Designing a minibinder against a Chlorella desiccata phytocyanin domain

The target is a phytocyanin domain-containing protein from Chlorella desiccata, and the binder is a helical chain of 71 residues.

Target sequence: MKFFAIIAALALGERALSAQAAGDHPVEWMVQSYEPMTVPLGHIVTFIWTGNHGIVHIPTEECPTTFADNPDIEILAPESVDGRYVWNADEAGEHWFTCQVGAHCDAGQKIKVIVTA

Starting binder: MEKFTKNNFRKFLKKKAEEMGFTPENIAWAIDALEDELGESIYKKEVDFEEMKKFGEKFLKEFKKKYLGLE

Predicted complex (target, then binder):
């Protein structure tokens, strides 16, 4: 009865393919609406963009009235053309990110990332 | 009577642009273009918000026609 060993090997192969995406959560960063994203603690989120964008960590879903000299926000990536930014999900909880360029936040460029312990 | 502020004006422009069928990217583009034309100092001036709404709506209509190829 050797048929059961073949089935077990196929199941392991499927798990290995799923695990290839584990740990990195890419975001195509542009002016658009985003659904919330759930990310395990210790994973990363990689923002990738064309055009001119940046990354700002903000405390709520509300767009800041100013990005300059604002103690409530953290500029994680300065604006750049065709850039990327890797964020480490090292703190559990809700995190908000937006772009500081022009009216991009007000036009919808913001995302909630939920980091689960 | 709402006062003319960056927040109130951008909210108005976003709402109007959405009603005209702008995508989020085109909304950002149109608002940025409008503010480049007016200058950021406009938000520091005492200006009638209702007159600015009329200007903003007219600007969005022209922007739609000239740059987006929409009616």
């Amino acid at each position: 009865m050797k048929f059961f060993a073949i089935i077990a090997a196929l199941a392991l192969g499927e798990r290995a393919l799923s695990a290839q995406a584990a740990g990195d959560h890419p975001v195509e960063w542009m002016v658009q609406s985003y659904e919330p994203m759930t990310v395990p603690l210790g994973h990363i989120v990689t923002f990738i963009w064309t055009g001119n964008h940046g990354i700002v960590h903000i405390p709520t879903e509300e767009c800041p009235t100013t990005f300059a000299d604002n103690p409530d926000i953290e500029i994680l990536a300065p604006e750049s053309v065709d850039g990327r930014y890797v964020w480490n999900a090292d703190e559990a909880g809700e995190h908000w990110f937006t772009c500081q360029v022009g009216a991009h936040c007000d036009a919808g460029q913001k995302i909630k990332v939920i980091v689960t312990a | 009577m709402e006062k003319f502020t960056k927040n109130n004006f951008r909210k108005f422009l976003k709402k109007k642009a959405e009603e005209m069928g702008f995508t989020p990217e085109n909304i950002a583009w149109a608002i940025d273009a409008l503010e480049d034309e007016l200058g950021e100092s406009i938000y520091k001036k005492e200006v009638d918000f209702e007159e600015m709404k009329k200007f903003g709506e007219k600007f969005l209509k022209e922007f739609k026609k000239k740059y987006l190829g929409l009616e």

The site on the target takes in helical residues His104, Asp106 and Ala107, plus loop residues Met30 to Ser33, Thr65, Gly102, Ala103 and Gly108. The binder approaches it with helices 1 and 2. All structures and outcomes here are computed, and none has been measured.

Mutant 1. In the P24S+D32E variant, predicted recognition of the target is poorer. Both changes lie in helix 2, where Pro24 rests against the target's Val31 and Gln32, while Asp32 sits against Gly102 and hydrogen bonds to the Ala103 backbone. The mutant has no reliable placement. Serine offers less nonpolar surface and glutamate may overreach the backbone, so either could be responsible.

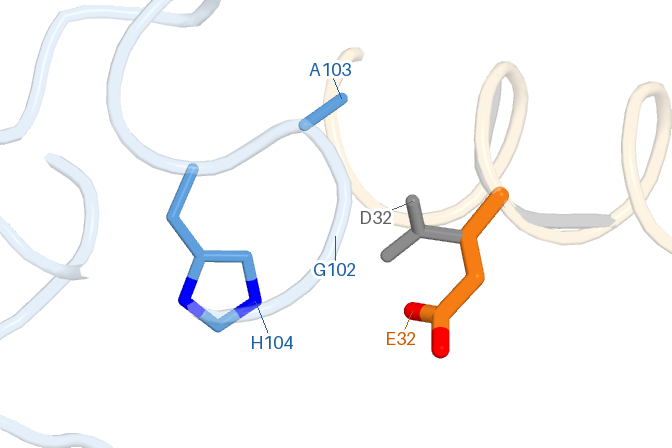
D32E laid onto the earlier pose near Gly102, Ala103 and His104, with the old side chain gray, the new one orange and target residues blue. The close-ups each come from a single predicted structure, whose polar contacts are dashed; the text follows the consensus of the predictions, so the two can differ.

Mutant 2. The P24F variant should bind less tightly than the running best. Proline's contact with the target's Val31 and Gln32 gives way to an uncertain pose. The change stands alone, so extra hydrophobic bulk is evidently not enough here; a rigid aromatic ring may fit this loop badly.

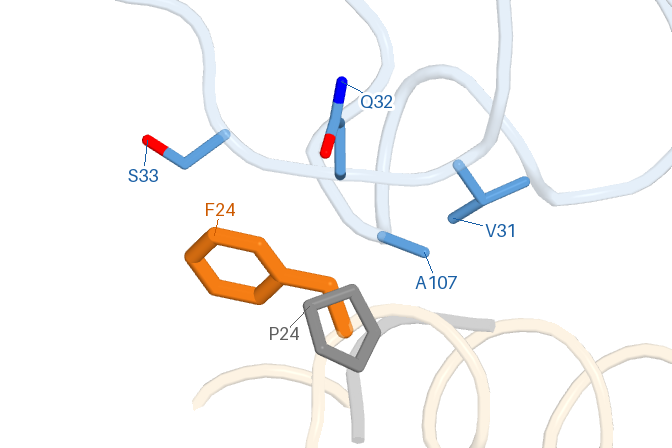
P24F beside the target's Val31, Gln32, Ser33 and Ala107.

Mutant 3. For P24T+D32F, the predicted strength of binding shrinks, and no dependable pose emerges. Phenylalanine cannot make Asp32's side-chain hydrogen bond to the target's Ala103 backbone, and threonine brings a hydroxyl to proline's spot by Val31. Their effects cannot be separated.

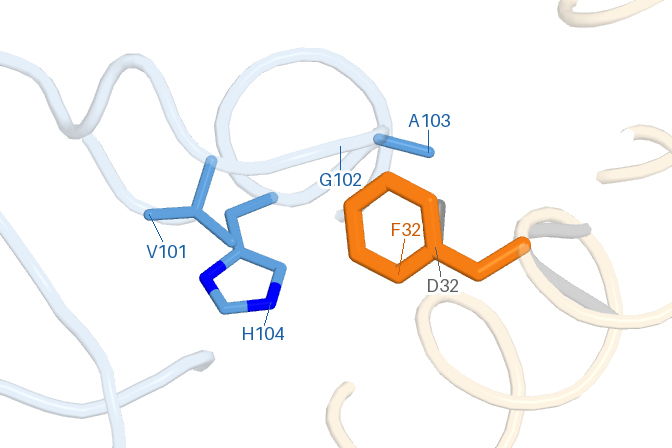
D32F laid onto the earlier pose near the target's Gly102, Ala103 and His104.

Mutant 4. P24L+K64A gives a large gain in predicted affinity and becomes the running best. Leu24 lies against the target's Gln32 and Ser33, where proline met Val31 and Gln32, and the binder's Lys14 now leans on Ala107. Position 64, in helix 4, has no lasting target contact as either residue. Leucine adapting to the loop is the likelier explanation, though neither change is tested alone.

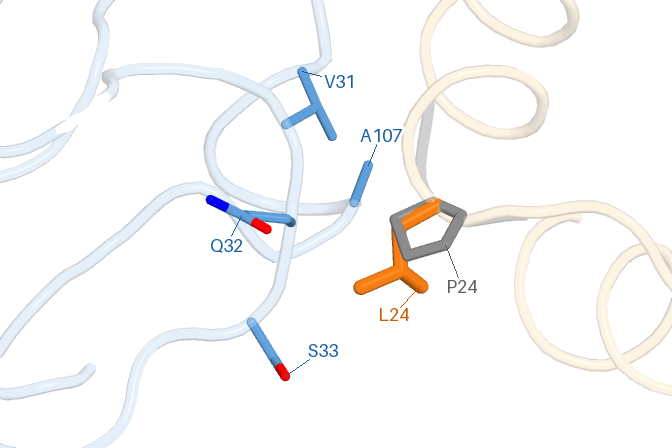
P24L beside the target's Val31, Gln32, Ser33 and Ala107.

Mutant 5. When F55V is modeled, the complex is stabilized, and this change is carried forward too. Neither phenylalanine nor valine at this helix 4 position stays in touch with the target, so the contacts do not explain the improvement. It may act through the binder's own packing.

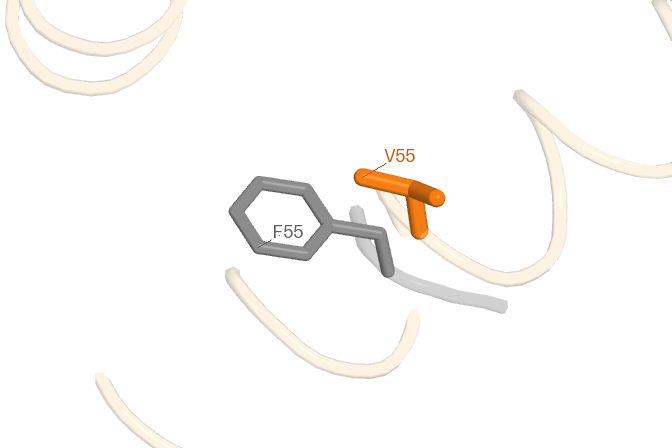
F55V, with no target residue close enough to draw.

Mutant 6. The binder with M1Q+Y67K is predicted to be a comparable hit to the running best, which stays in place. The N-terminal residue and position 67 in helix 4 are off the interface before and after, consistent with their tolerating polar replacements.

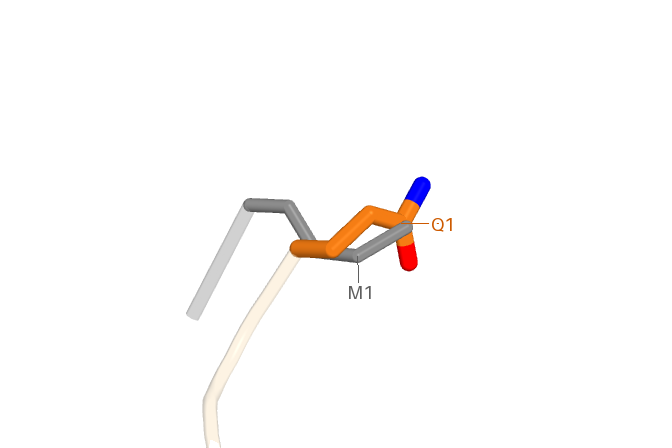
M1Q, with no target residue near enough to show.

Mutant 7. In the D36K+S41D variant, predicted recognition is intact but no better, so the pair is not kept. It reverses a charge in helix 2 and adds one in helix 3, at positions that hold no steady contact with the target either way.

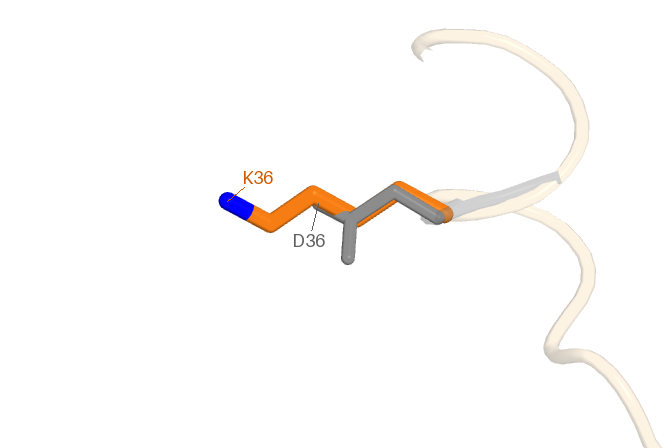
D36K, with no target residue within drawing range.

Mutant 8. The K14M+L24T variant should bind far less tightly than the running best. Lys14 had been resting on the target's Ala107 and Leu24 on Gln32, and the mutant cannot be placed with confidence. Methionine removes a positive charge near the target's Asp106, while threonine shortens the reach at 24; both are plausible costs.

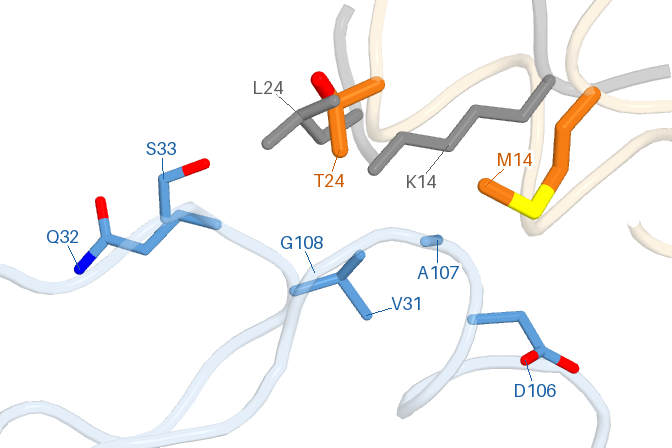
L24T and K14M with the target's Val31 to Ser33 and Asp106 to Gly108.

Mutant 9. For R10K+A28L, the predicted strength of binding shrinks sharply and the pose becomes uncertain. In the running best, Arg10 of helix 1 forms a salt bridge with the target's Asp106, lies against Ala103 and hydrogen bonds to the Gly102 backbone. Lysine keeps the charge but lacks the broad guanidinium group. Meanwhile, Ala28 fits against the target's Val31 and His104, where leucine may be too large.

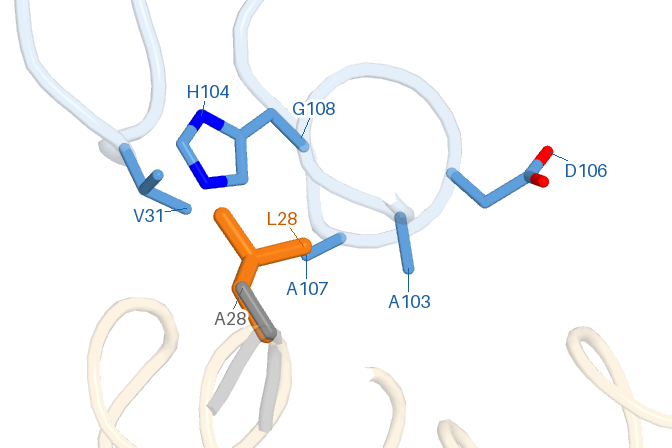
A28L laid onto the earlier pose near the target's Val31, Ala103, His104 and Ala107.

Mutant 10. L24Q+E25Q brings a large loss in predicted affinity, with no trustworthy pose. Leu24 had pressed on the target's Gln32, whereas Glu25 only grazed Val31. That makes the polar amide at 24 the more obvious suspect, although losing the charge at 25 could contribute.

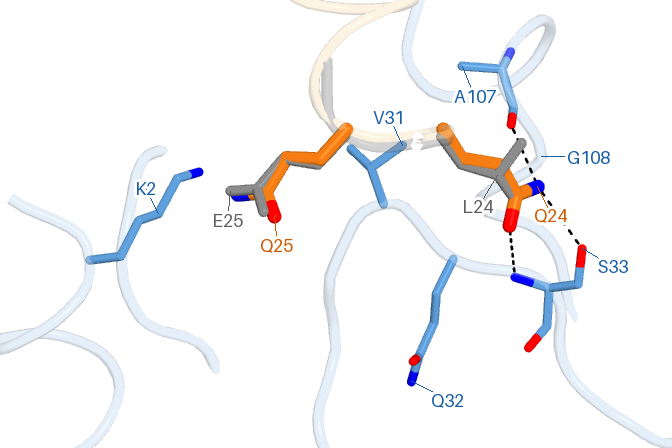
L24Q and E25Q near the target's Val31, Gln32 and Ser33.

Mutant 11. When K14L is modeled, the complex is strongly destabilized. Lysine lay against the target's Ala107, but leucine only brushes it and Asp106. The damage spreads: Arg10 loses its hydrogen bond to Gly102 and its packing against Asp106, and Ala28 leaves His104. Lysine's long stem and charged tip probably suit a methyl group next to an acid better than a shorter, branched side chain does.

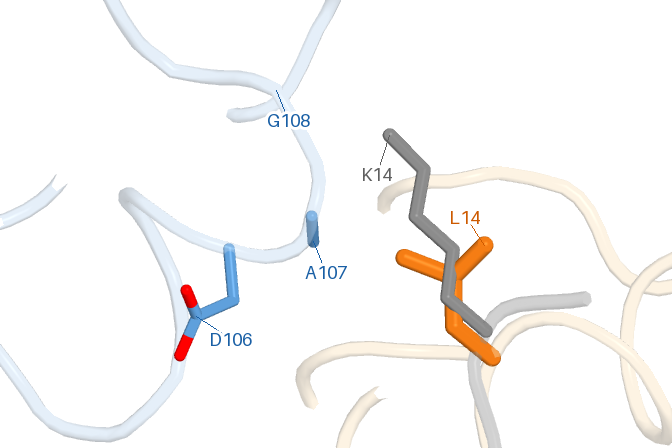
K14L beside the target's Asp106, Ala107 and Gly108.

Mutant 12. The binder with L24M+I31A is predicted to be a much weaker hit than the running best, and its placement is unreliable. Alanine trims away most of the side chain with which Ile31 covered the target's Ala103, possibly leaving a gap. Methionine is a milder replacement for the leucine against Gln32, but it is not cleared of blame.

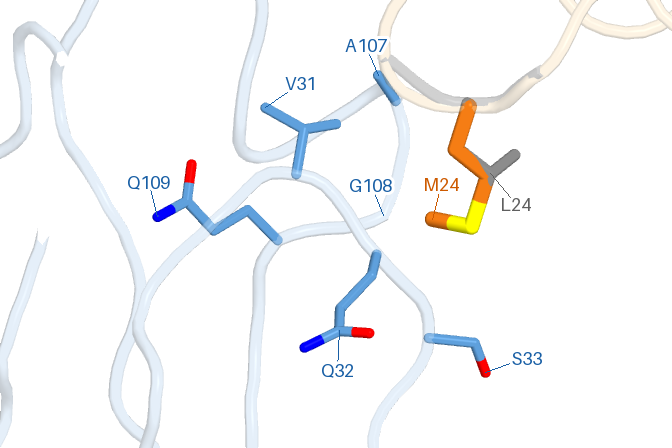
L24M laid onto the earlier pose near the target's Val31, Gln32, Ser33 and Ala107.

Mutant 13. In the N7Q+V47P variant, predicted recognition is better, making it the running best. Asn7 in helix 1 skimmed the target's Thr65, while Gln7 has no regular contact, and loop position 47 has none before or after. The contacts offer no explanation. Proline could stiffen the loop, but that is a guess.

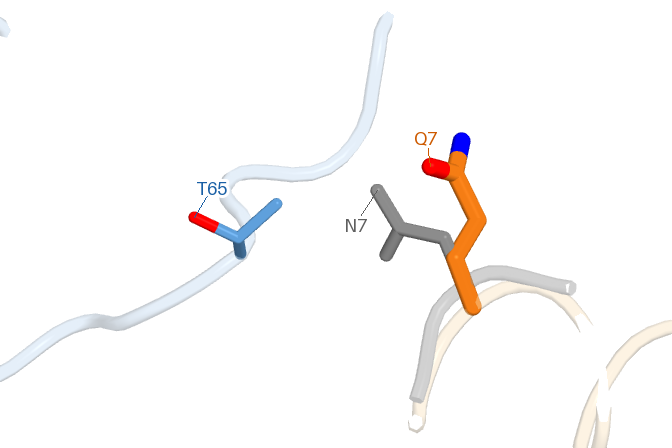
N7Q near the target's Thr65.

Mutant 14. The R10W+K14I variant should bind far less tightly than the running best. Trp10 lies across the target's Ala103, Asp106 and Ala107, and Ile14 still meets Ala107, but the salt bridge is gone and the pose shifts. The binder's Lys6 and Gln7 now reach Asp106, and Asp32 trades Gly102 and the Ala103 backbone for a hydrogen bond to His104. Ile31 comes off Ala103. The new contacts apparently cannot make up for the charge pairing and original seating.

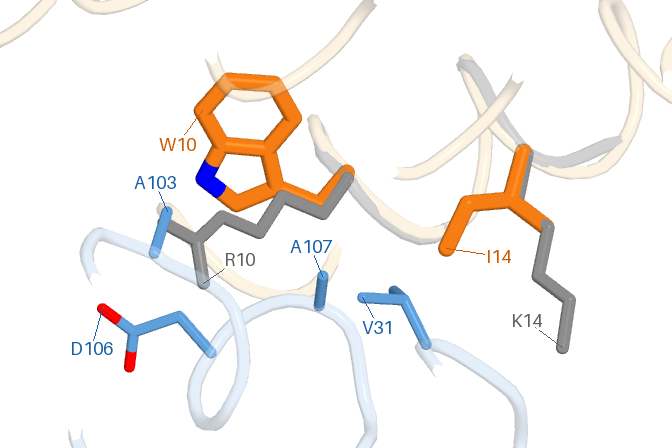
R10W and K14I near the target's Val31, Ala103, Asp106 and Ala107, with the old binder laid onto the new pose.

Mutant 15. For K14L, now on the updated running best, the predicted strength of binding again shrinks sharply. Lysine's packing on the target's Ala107 is reduced to a glancing touch of Asp106 and Ala107, so the preference holds in both backgrounds.

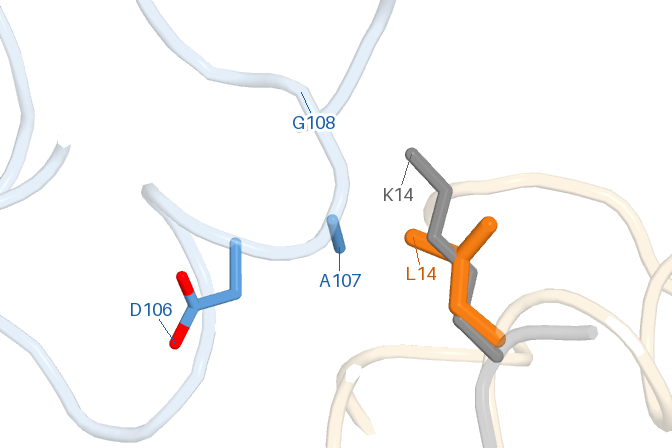
K14L next to the target's Asp106, Ala107 and Gly108.

Mutant 16. R10V+D32E means a large loss in predicted affinity and an unresolved pose. Valine cannot replace Arg10's salt bridge to the target's Asp106, and glutamate lengthens the side chain that bonded to the Ala103 backbone. Like the earlier D32E mutant, this one does not isolate that change.

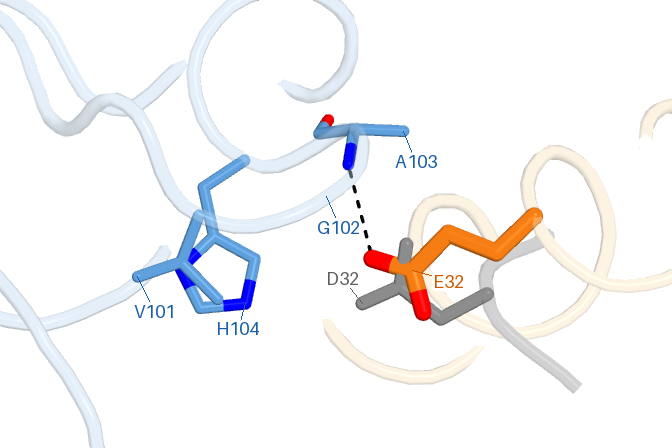
D32E near the target's Val101, Gly102, Ala103 and His104.

Mutant 17. When K6Y+I27W is modeled, the complex is strongly destabilized and has no convincing pose. Lys6 in helix 1 made only light contact with the target's Thr65, as did Ile27 in helix 2 with Ala107. Light contact need not mean spare room, and either aromatic ring could crowd the interface or disturb the binder's helices.

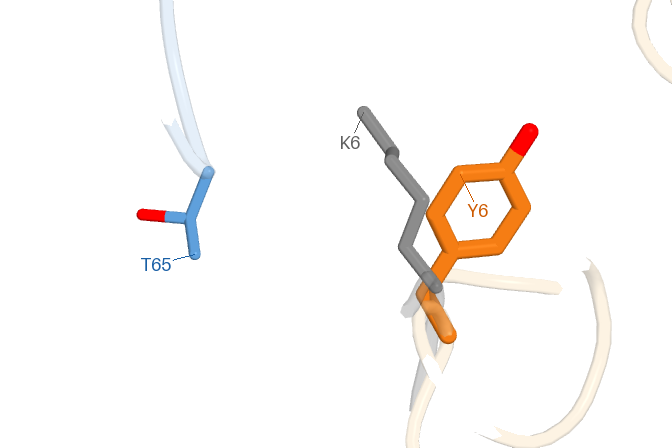
K6Y laid onto the earlier pose near the target's Thr65.

The best design overall is mutant 13, which carries N7Q+P24L+V47P+F55V+K64A. It is predicted to bind far better than the start, with a confidently modeled interface.

Final binder: MEKFTKQNFRKFLKKKAEEMGFTLENIAWAIDALEDELGESIYKKEPDFEEMKKVGEKFLKEFAKKYLGLE

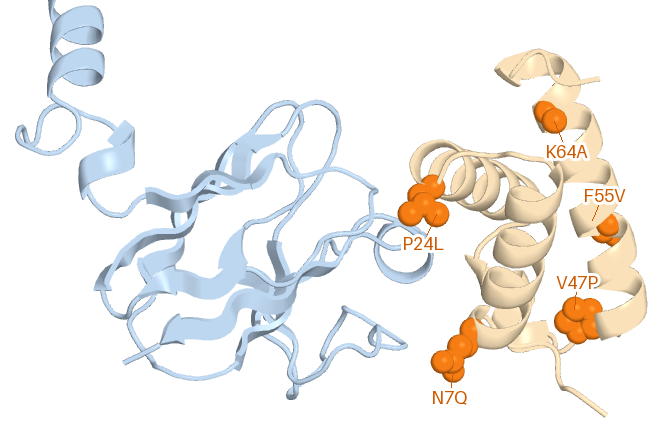
The final complex, with the target pale blue, the binder pale orange and side chains that differ from the start as orange spheres.

So what does this target want? On helix 1, the predictions favor arginine at 10 to pair with the target's Asp106, and a long, charged lysine at 14 over Ala107. On helix 2, they favor leucine at 24 along Val31 to Ser33, a small alanine at 28 against Val31 and His104, hydrophobic isoleucine at 31 on Ala103, and a short aspartate at 32 bonding to the Ala103 backbone. The clearest things to avoid are leucine at 14 and phenylalanine at 24, since each is tested alone. Paired changes also argue, less directly, against removing the charge at 10, placing polar residues at 24, resizing 28, 31 or 32, and adding aromatics at 6 or 27. Positions away from the interface look more forgiving, and some changes there accompany better predicted binding.